User: The target is a PilZ domain-containing protein from Novosphingobium: MNRPFLQRRSRRQPVSLAAQCRTANGLRDQGEISDITAEGCCLRVTGLFFRVGMRLVIRPQGLEGLTGIVRWVSGNCAGVEFDCPLYTPVVDHLVRLHATFTPEWRAVG

The starting binder is a nanobody: QVQLVESGGGLVQAGDSLRLSCAASGRSLFNYIIAWFRQAPGKEREFVAAINWRTGDTYYADSVRGRFTISKDNAKNTVNLRMNSLKSEDTAIYYCAALLNFGLDQYDEPKFYTYWGQGTQVTVSS

Backbone model:
Amino acid sequence: MNRPFLQRRSRRQPVSLAAQCRTANGLRDQGEISDITAEGCCLRVTGLFFRVGMRLVIRPQGLEGLTGIVRWVSGNCAGVEFDCPLYTPVVDHLVRLHATFTPEWRAVG
Amino acid sequence: QVQLVESGGGLVQAGDSLRLSCAASGRSLFNYIIAWFRQAPGKEREFVAAINWRTGDTYYADSVRGRFTISKDNAKNTVNLRMNSLKSEDTAIYYCAALLNFGLDQYDEPKFYTYWGQGTQVTVSS
């Protein structure tokens, strides 16, 4: 039985945006934001272990720190919901500057 | 942040239709997946249907495909589940849930959903 899933064709230009992240207890790691919206981001790291409910400060390259909460973890990626939604034109600008090409295909999961 | 409130549940006869509604508040749903799950007594919570708010794409469990329709109303900030041709097997508490959408394929898994409504009971008698 195939799982229900979302087709990736609606996601035209994901991003590759370097970011430093810090946990509430001071642990730091370098990471990559692979997608970002006004509501949050998808964050990849290799050194930190994320748990649902963990609070983070995320400093994307070129921005001030953003605070948020880990809402889900899937593999080495975490879905982080920002405490305050970002101003939409800022998000649009970041996506434009840091977009990567993404073929339309299903995510391997 | 996001509050979800379901309504529209009730007692109906097999073959009837019901429409469930999920009213959302607190944040824009634009970048969320909204889904309906259900839980019958003694069973695990089961995926029913999902809608990607941004794209409008819809997905259904095999057990409801062709009978249930999920839709959204941007003006009212609601998600609806129209349930046709109801069967006794559809008896359950129906939950609305929201998932922060960054391209997860596993939107049929409850553990990825952050926000949940209180549930609304649907009972289908023979």
């Amino acid at each position: 039985m195939n799982r229900p899933f979302l087709q990736r064709r609606s996601r035209r230009q994901p991003v590759s945006l370097a970011a430093q992240c810090r946990t509430a207890n001071g642990l730091r790691d370098q990471g990559e934001i692979s997608d970002i919206t006004a509501e949050g981001c998808c964050l990849r790291v290799t050194g930190l272990f994320f748990r649902v409910g963990m609070r983070l400060v995320i400093r994307p390259q070129g921005l001030e720190g953003l605070t948020g909460i880990v809402r889900w973890v899937s593999g080495n990626c975490a879905g982080v919901e920002f405490d305050c939604p970002l101003y939409t034109p800022v998000v649009d600008h970041l996506v434009r500057l840091h977009a990567t090409f993404t073929p339309e295909w299903r995510a391997v999961g | 942040q996001v509050q979800l409130v379901e309504s529209g549940g009730g007692l109906v006869q097999a073959g009837d239709s019901l429409r469930l509604s999920c009213a959302a508040s607190g944040r824009s749903l634009f970048n969320y997946i909204i889904a309906w799950f259900r839980q019958a007594p003694g069973k695990e919570r089961e995926f029913v249907a999902a809608i990607n708010w941004r794209t409008g794409d819809t997905y259904y469990a095999d057990s409801v495909r062709g009978r249930f329709t999920i839709s959204k109303d941007n003006a009212k900030n609601t998600v609806n589940l129209r349930m046709n041709s109801l069967k006794s097997e559809d008896t359950a508490i129906y939950y609305c849930a929201a998932l922060l959408n960054f391209g997860l394929d596993q939107y049929d898994e409850p553990k990825f959903y952050t926000y949940w409504g209180q549930g609304t009971q649907v009972t289908v008698s023979s």

Where do they meet?

Advisor: On the target's strands around Cys42, Trp72 and Glu81, and on nearby loops, including the N-terminal stretch. Residues are numbered sequentially along each chain, without an antibody scheme. All structures and binding effects here are computed and would need testing by experiment.

User: Do asparagine in place of Tyr32 and phenylalanine in place of Tyr59 improve the nanobody's predicted binding?

Advisor: No, they make it far worse, with no reliable pose. In CDR1, Tyr32 lies against the target's Glu39 and hydrogen-bonds to its Glu81, while Tyr59 in CDR2 has no lasting contact. Asparagine may be too short to do Tyr32's job, though the two effects cannot be separated.

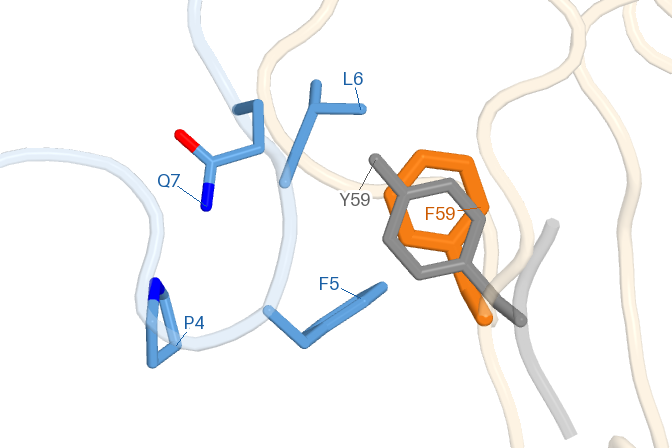
Phenylalanine in place of Tyr59 near the target's Phe5 and Leu6, with the old side chain gray, the new one orange and target residues blue. Only one of the repeated predictions is pictured each time, with dashes for its possible hydrogen bonds; the text follows the consensus of the predictions, so the two can differ.

User: With histidine in place of Tyr59 and valine in place of Tyr115, is predicted binding better, worse or the same?

Advisor: Far worse, and the model cannot place the binder with confidence. Tyr115 in CDR3 hydrogen-bonds to the target's Arg71 and Glu81, which valine's side chain cannot do. That is the likelier cause, but histidine may contribute.

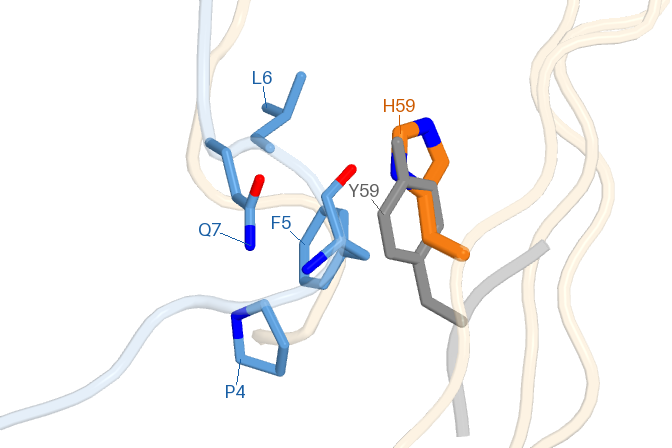
Histidine in place of Tyr59, near the target's Phe5 and Leu6.

User: Is phenylalanine in place of Arg27 predicted to enhance affinity, reduce it or be neutral?

Advisor: To reduce it greatly, leaving the pose uncertain. Arg27 in CDR1 rests on the target's Glu81 and hydrogen-bonds to the backbone of its Phe82 and Asp83. Phenylalanine offers this acidic patch neither positive charge nor side-chain hydrogen bonds.

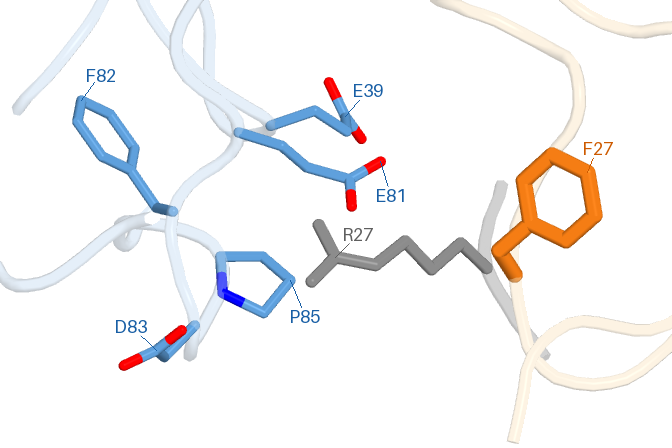
Phenylalanine in place of Arg27, laid onto the earlier pose beside the target's Glu81, Phe82 and Asp83.

User: Does isoleucine in place of Tyr32 make a better binder in the model?

Advisor: No, a far worse one, without a dependable pose. This substitution stands alone, and suggests that hydrophobic bulk cannot replace the ring against the target's Glu39 and the hydroxyl reaching its Glu81.

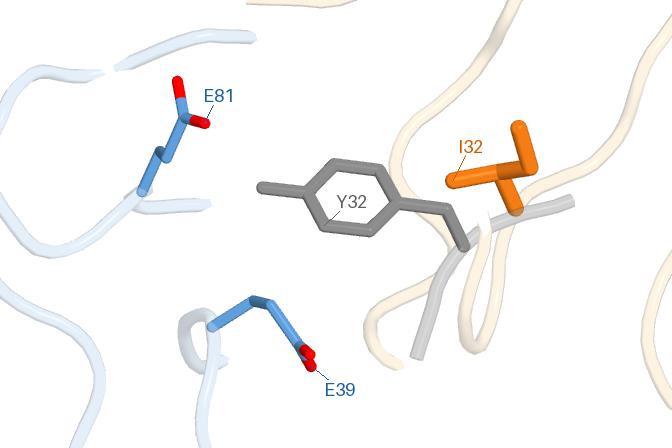
Isoleucine in place of Tyr32, beside the target's Glu39 and Glu81.

User: How does aspartate in place of Asn52 compare with the starting design?

Advisor: It is predicted to bind better, and becomes the best design so far. Neither residue holds a contact from this CDR2 position, but the backbone of the binder's Asn101 gains a hydrogen bond to the target's Arg12. Negative charge may suit the target's arginine-rich N-terminal stretch, though the contacts do not establish that.

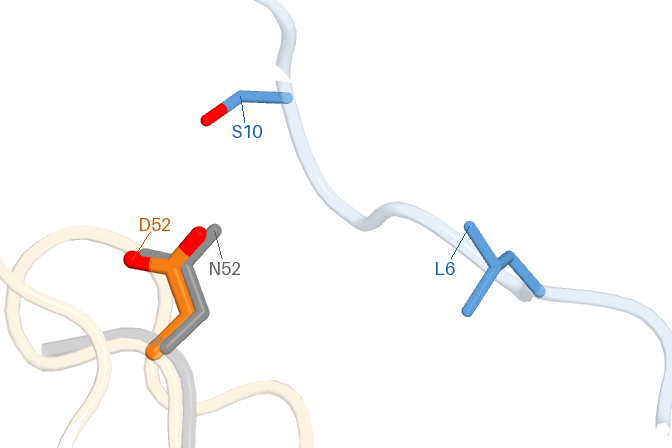
Aspartate in place of Asn52, with the target's Leu6 and Ser10.

User: Classify the predicted effect of tyrosine in place of Phe102.

Advisor: Strongly affinity-reducing. Phe102 in CDR3 nestles among the target's Asp35 to Thr37, Gly40 to Cys42, and Trp72. Tyrosine leaves the first group and hydrogen-bonds to the backbone of the target's Val80 and Glu81. The binder's Leu100 also loses its backbone hydrogen bond to Trp72. The pocket seems unable to take the hydroxyl without disturbing the loop.

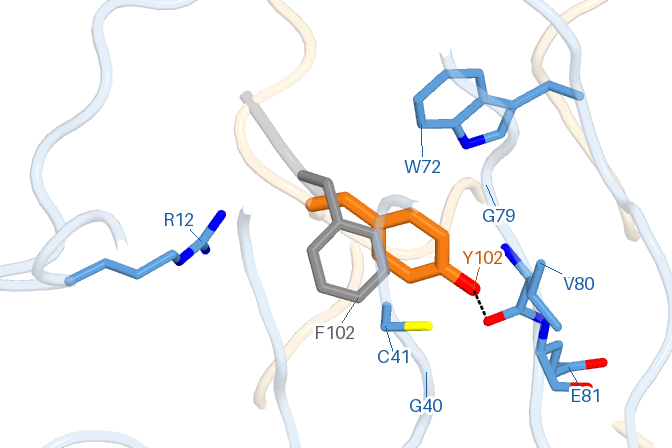
Tyrosine in place of Phe102, among the target's Cys41, Trp72, Val80 and Glu81.

User: Do arginine in place of Tyr32 and phenylalanine in place of Tyr59 improve predicted binding?

Advisor: No, it is far worse. Arg32 forms salt bridges with the target's Glu39 and Glu81, but the binder's Asn31 and Arg27 lose hydrogen bonds to Glu39 and Asp83, respectively. Phe59 also gives up the packing on the target's Leu6 that Tyr59 has by now acquired. Either substitution could contribute.

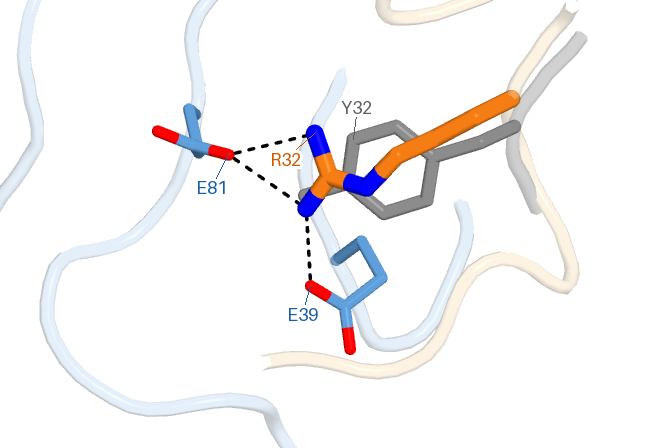
Arginine in place of Tyr32, beside the target's Glu39 and Glu81.

User: With isoleucine in place of both Phe30 and Phe102, is the mutant better, worse or the same?

Advisor: Better in the prediction, so both carry forward alongside Asp52. Ile102 touches the same pocket residues as phenylalanine, so an aromatic ring appears unnecessary. Ile30 in CDR1 grazes the target's Glu39, where Phe30 had no stable contact. The binder's Arg54 also moves away from the target's like-charged Arg12. Neither substitution can take the credit alone.

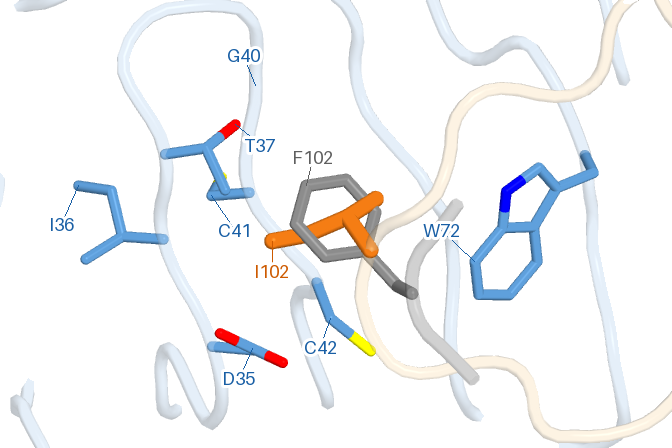
Isoleucine in place of Phe102, among the target's Asp35, Thr37, Cys42 and Trp72.

User: How would you classify phenylalanine in place of Ile102 together with isoleucine in place of Thr114?

Advisor: As strongly reducing predicted affinity, with no trustworthy pose. Phe102 fits the pocket in earlier designs, so suspicion falls on position 114 in CDR3, where threonine rests against the target's Arg71. A nonpolar replacement may suit that charged neighbor poorly, but it is not tested alone.

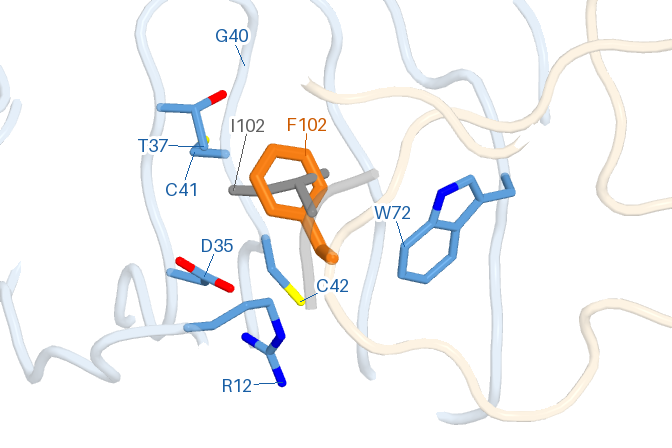
Phenylalanine in place of Ile102, among the target's Asp35, Cys42 and Trp72.

User: Does arginine in place of Tyr32, by itself, make a better binder?

Advisor: No, it is predicted to be worse. Salt bridges to the target's Glu39 and Glu81 replace tyrosine's packing and hydrogen bond, while the binder's Phe47 and Asp108 lose touch with the target's Leu6. Complementary charge apparently does not make up for the ring's fit.

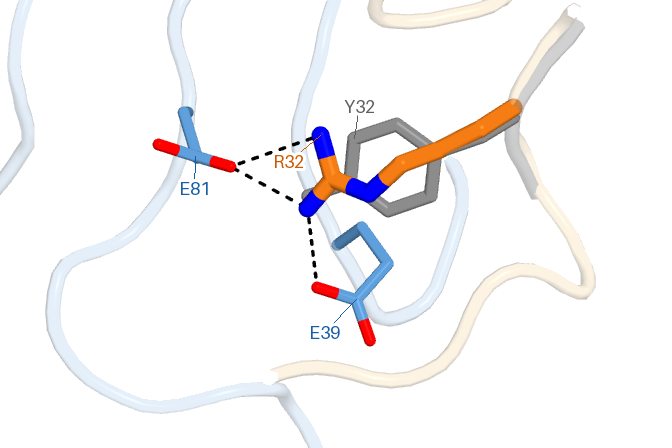
Arginine in place of Tyr32, with the target's Glu39 and Glu81.

User: Where does arginine in place of Tyr32 plus serine in place of Thr55 stand against the best design so far?

Advisor: Its predicted binding is worse. Arg32 pairs only with the target's Glu81 here, and Ser55 in CDR2 merely brushes the target's Ser10, as threonine does. Losing the tyrosine probably accounts for the drop.

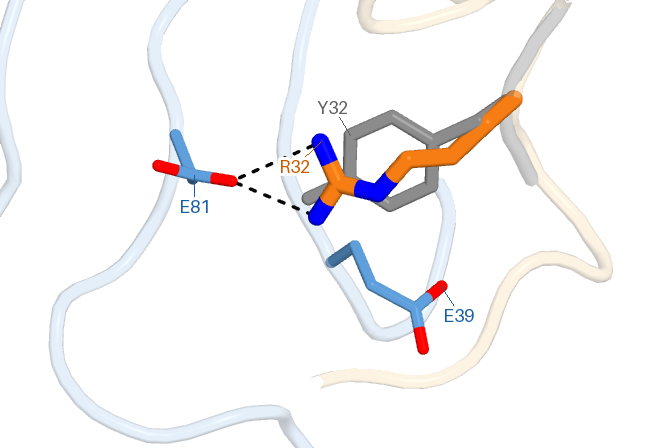
Arginine in place of Tyr32, near the target's Glu39 and Glu81.

User: Classify arginine in place of Tyr32 combined with alanine in place of Glu109.

Advisor: Strongly affinity-reducing in the model, more so than Arg32 alone. Arginine bridges both target glutamates, but the binder's Asn31 and Asn101 lose hydrogen bonds to the target's Glu39 and Arg8, respectively. Neither glutamate nor alanine holds a contact at 109 in CDR3, so direct contacts leave the extra cost unexplained.

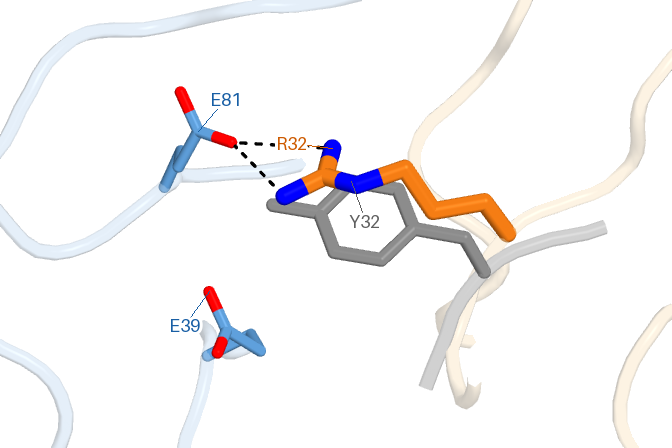
Arginine in place of Tyr32, next to the target's Glu39 and Glu81.

User: Does serine in place of Thr55 alone improve predicted binding?

Advisor: No, it is about the same, and Thr55 stays. Both residues only skim the target's Ser10, so the methyl group seems to matter little. Some contacts slip elsewhere, including the binder's Arg27 salt bridge to the target's Glu81, without evident cost.

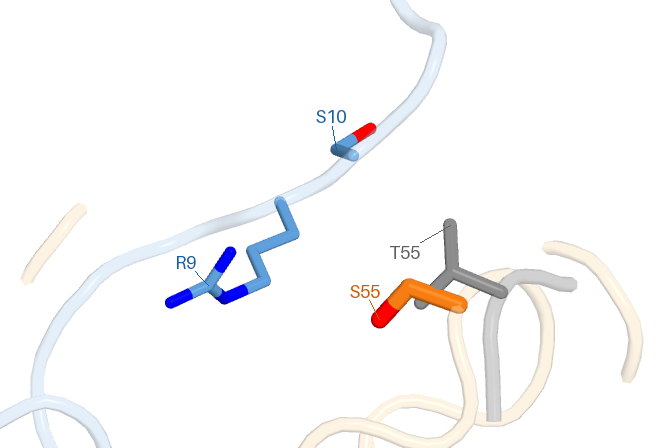
Serine in place of Thr55, near the target's Arg9 and Ser10.

User: With arginine in place of Tyr32 and aspartate in place of Gln106, is predicted binding better, worse or the same?

Advisor: Worse, as with Arg32 alone. Both glutamate salt bridges form, but the binder's Leu100 comes away from the target's Gly79 and Val80. Position 106 in CDR3 trades a faint contact with the target's Arg3 for one with its Ser74, bringing no apparent rescue.

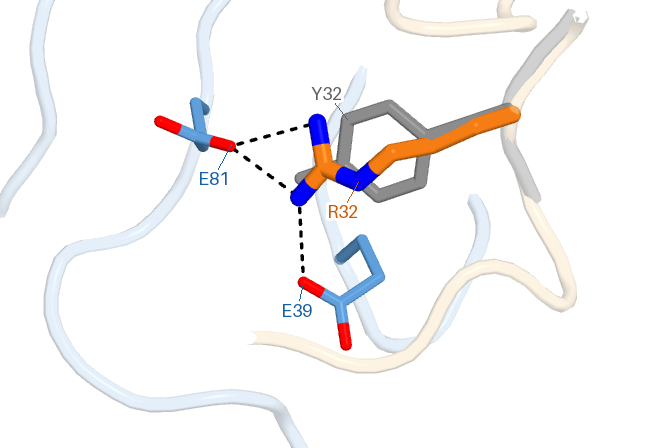
Arginine in place of Tyr32, alongside the target's Glu39 and Glu81.

User: Is valine in place of Ile102 expected to enhance affinity, reduce it or be neutral?

Advisor: To enhance it, making this the best design so far. Valine touches less of the pocket, keeping the target's Cys41, Cys42 and Trp72, while the backbone of the binder's Gly103 gains a hydrogen bond to the target's Asp35. The smaller side chain may let the loop settle closer.

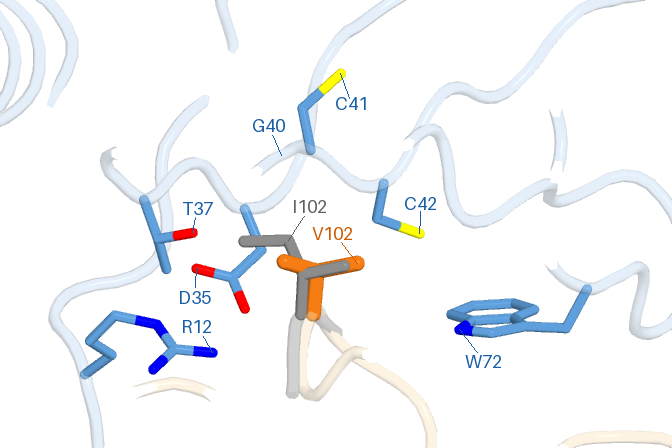
Valine in place of Ile102, among the target's Asp35, Cys41, Cys42 and Trp72.

User: Do leucine in place of Ile30 and phenylalanine in place of Tyr59 make a better binder?

Advisor: No, predicted binding is about the same, and neither is kept. Position 30 loses its light touch on the target's Glu39, and position 59 its packing on the target's Leu6. Both contacts seem dispensable here.

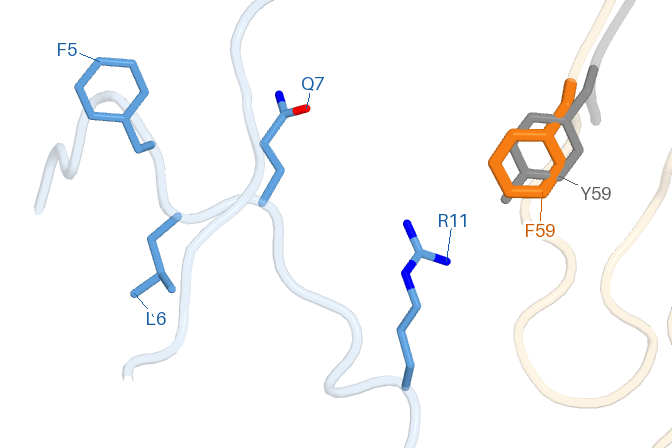
Phenylalanine in place of Tyr59, near the target's Phe5, Leu6 and Gln7.

User: Which design is best overall?

Advisor: The one with Ile30, Asp52 and Val102, which has a confident modelled interface and is predicted to bind far better than the start: QVQLVESGGGLVQAGDSLRLSCAASGRSLINYIIAWFRQAPGKEREFVAAIDWRTGDTYYADSVRGRFTISKDNAKNTVNLRMNSLKSEDTAIYYCAALLNVGLDQYDEPKFYTYWGQGTQVTVSS

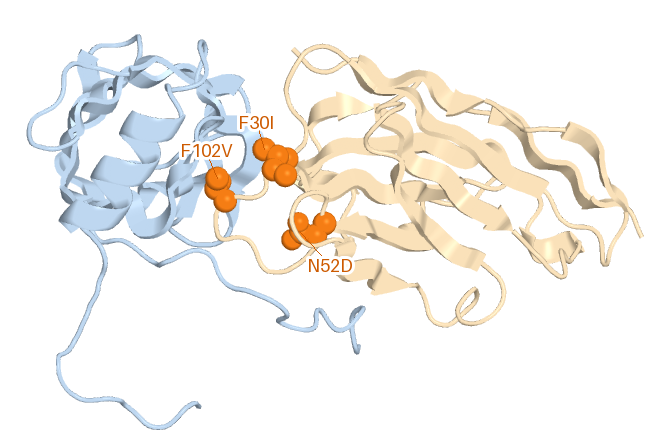
The final complex, with the target pale blue, the binder pale orange and side chains that differ from the start as orange spheres.

User: What does this target want from a binder?

Advisor: The predictions favor a compact hydrophobic side chain at binder position 102, with valine the best of those tried, against the target's Cys41, Cys42 and Trp72. The binder's Leu100, Leu104 and Phe112 also gather around that tryptophan, and backbone hydrogen bonds secure the loop.

Around the target's Glu81, they favor the binder's Arg27 and Tyr32, and probably Tyr115, all able to both pack and hydrogen-bond. Toward the basic N-terminal stretch, they favor the binder's Asp52 and probably Glu109, which pairs with the target's Arg3 in the final model. Thr114 also looks worth keeping, while positions 55 and 59 tolerate the conservative changes tried.

They argue against tyrosine at 102, hydrophobic replacements at 27 or 32, and trading Tyr32 for arginine, however attractive its salt bridges look.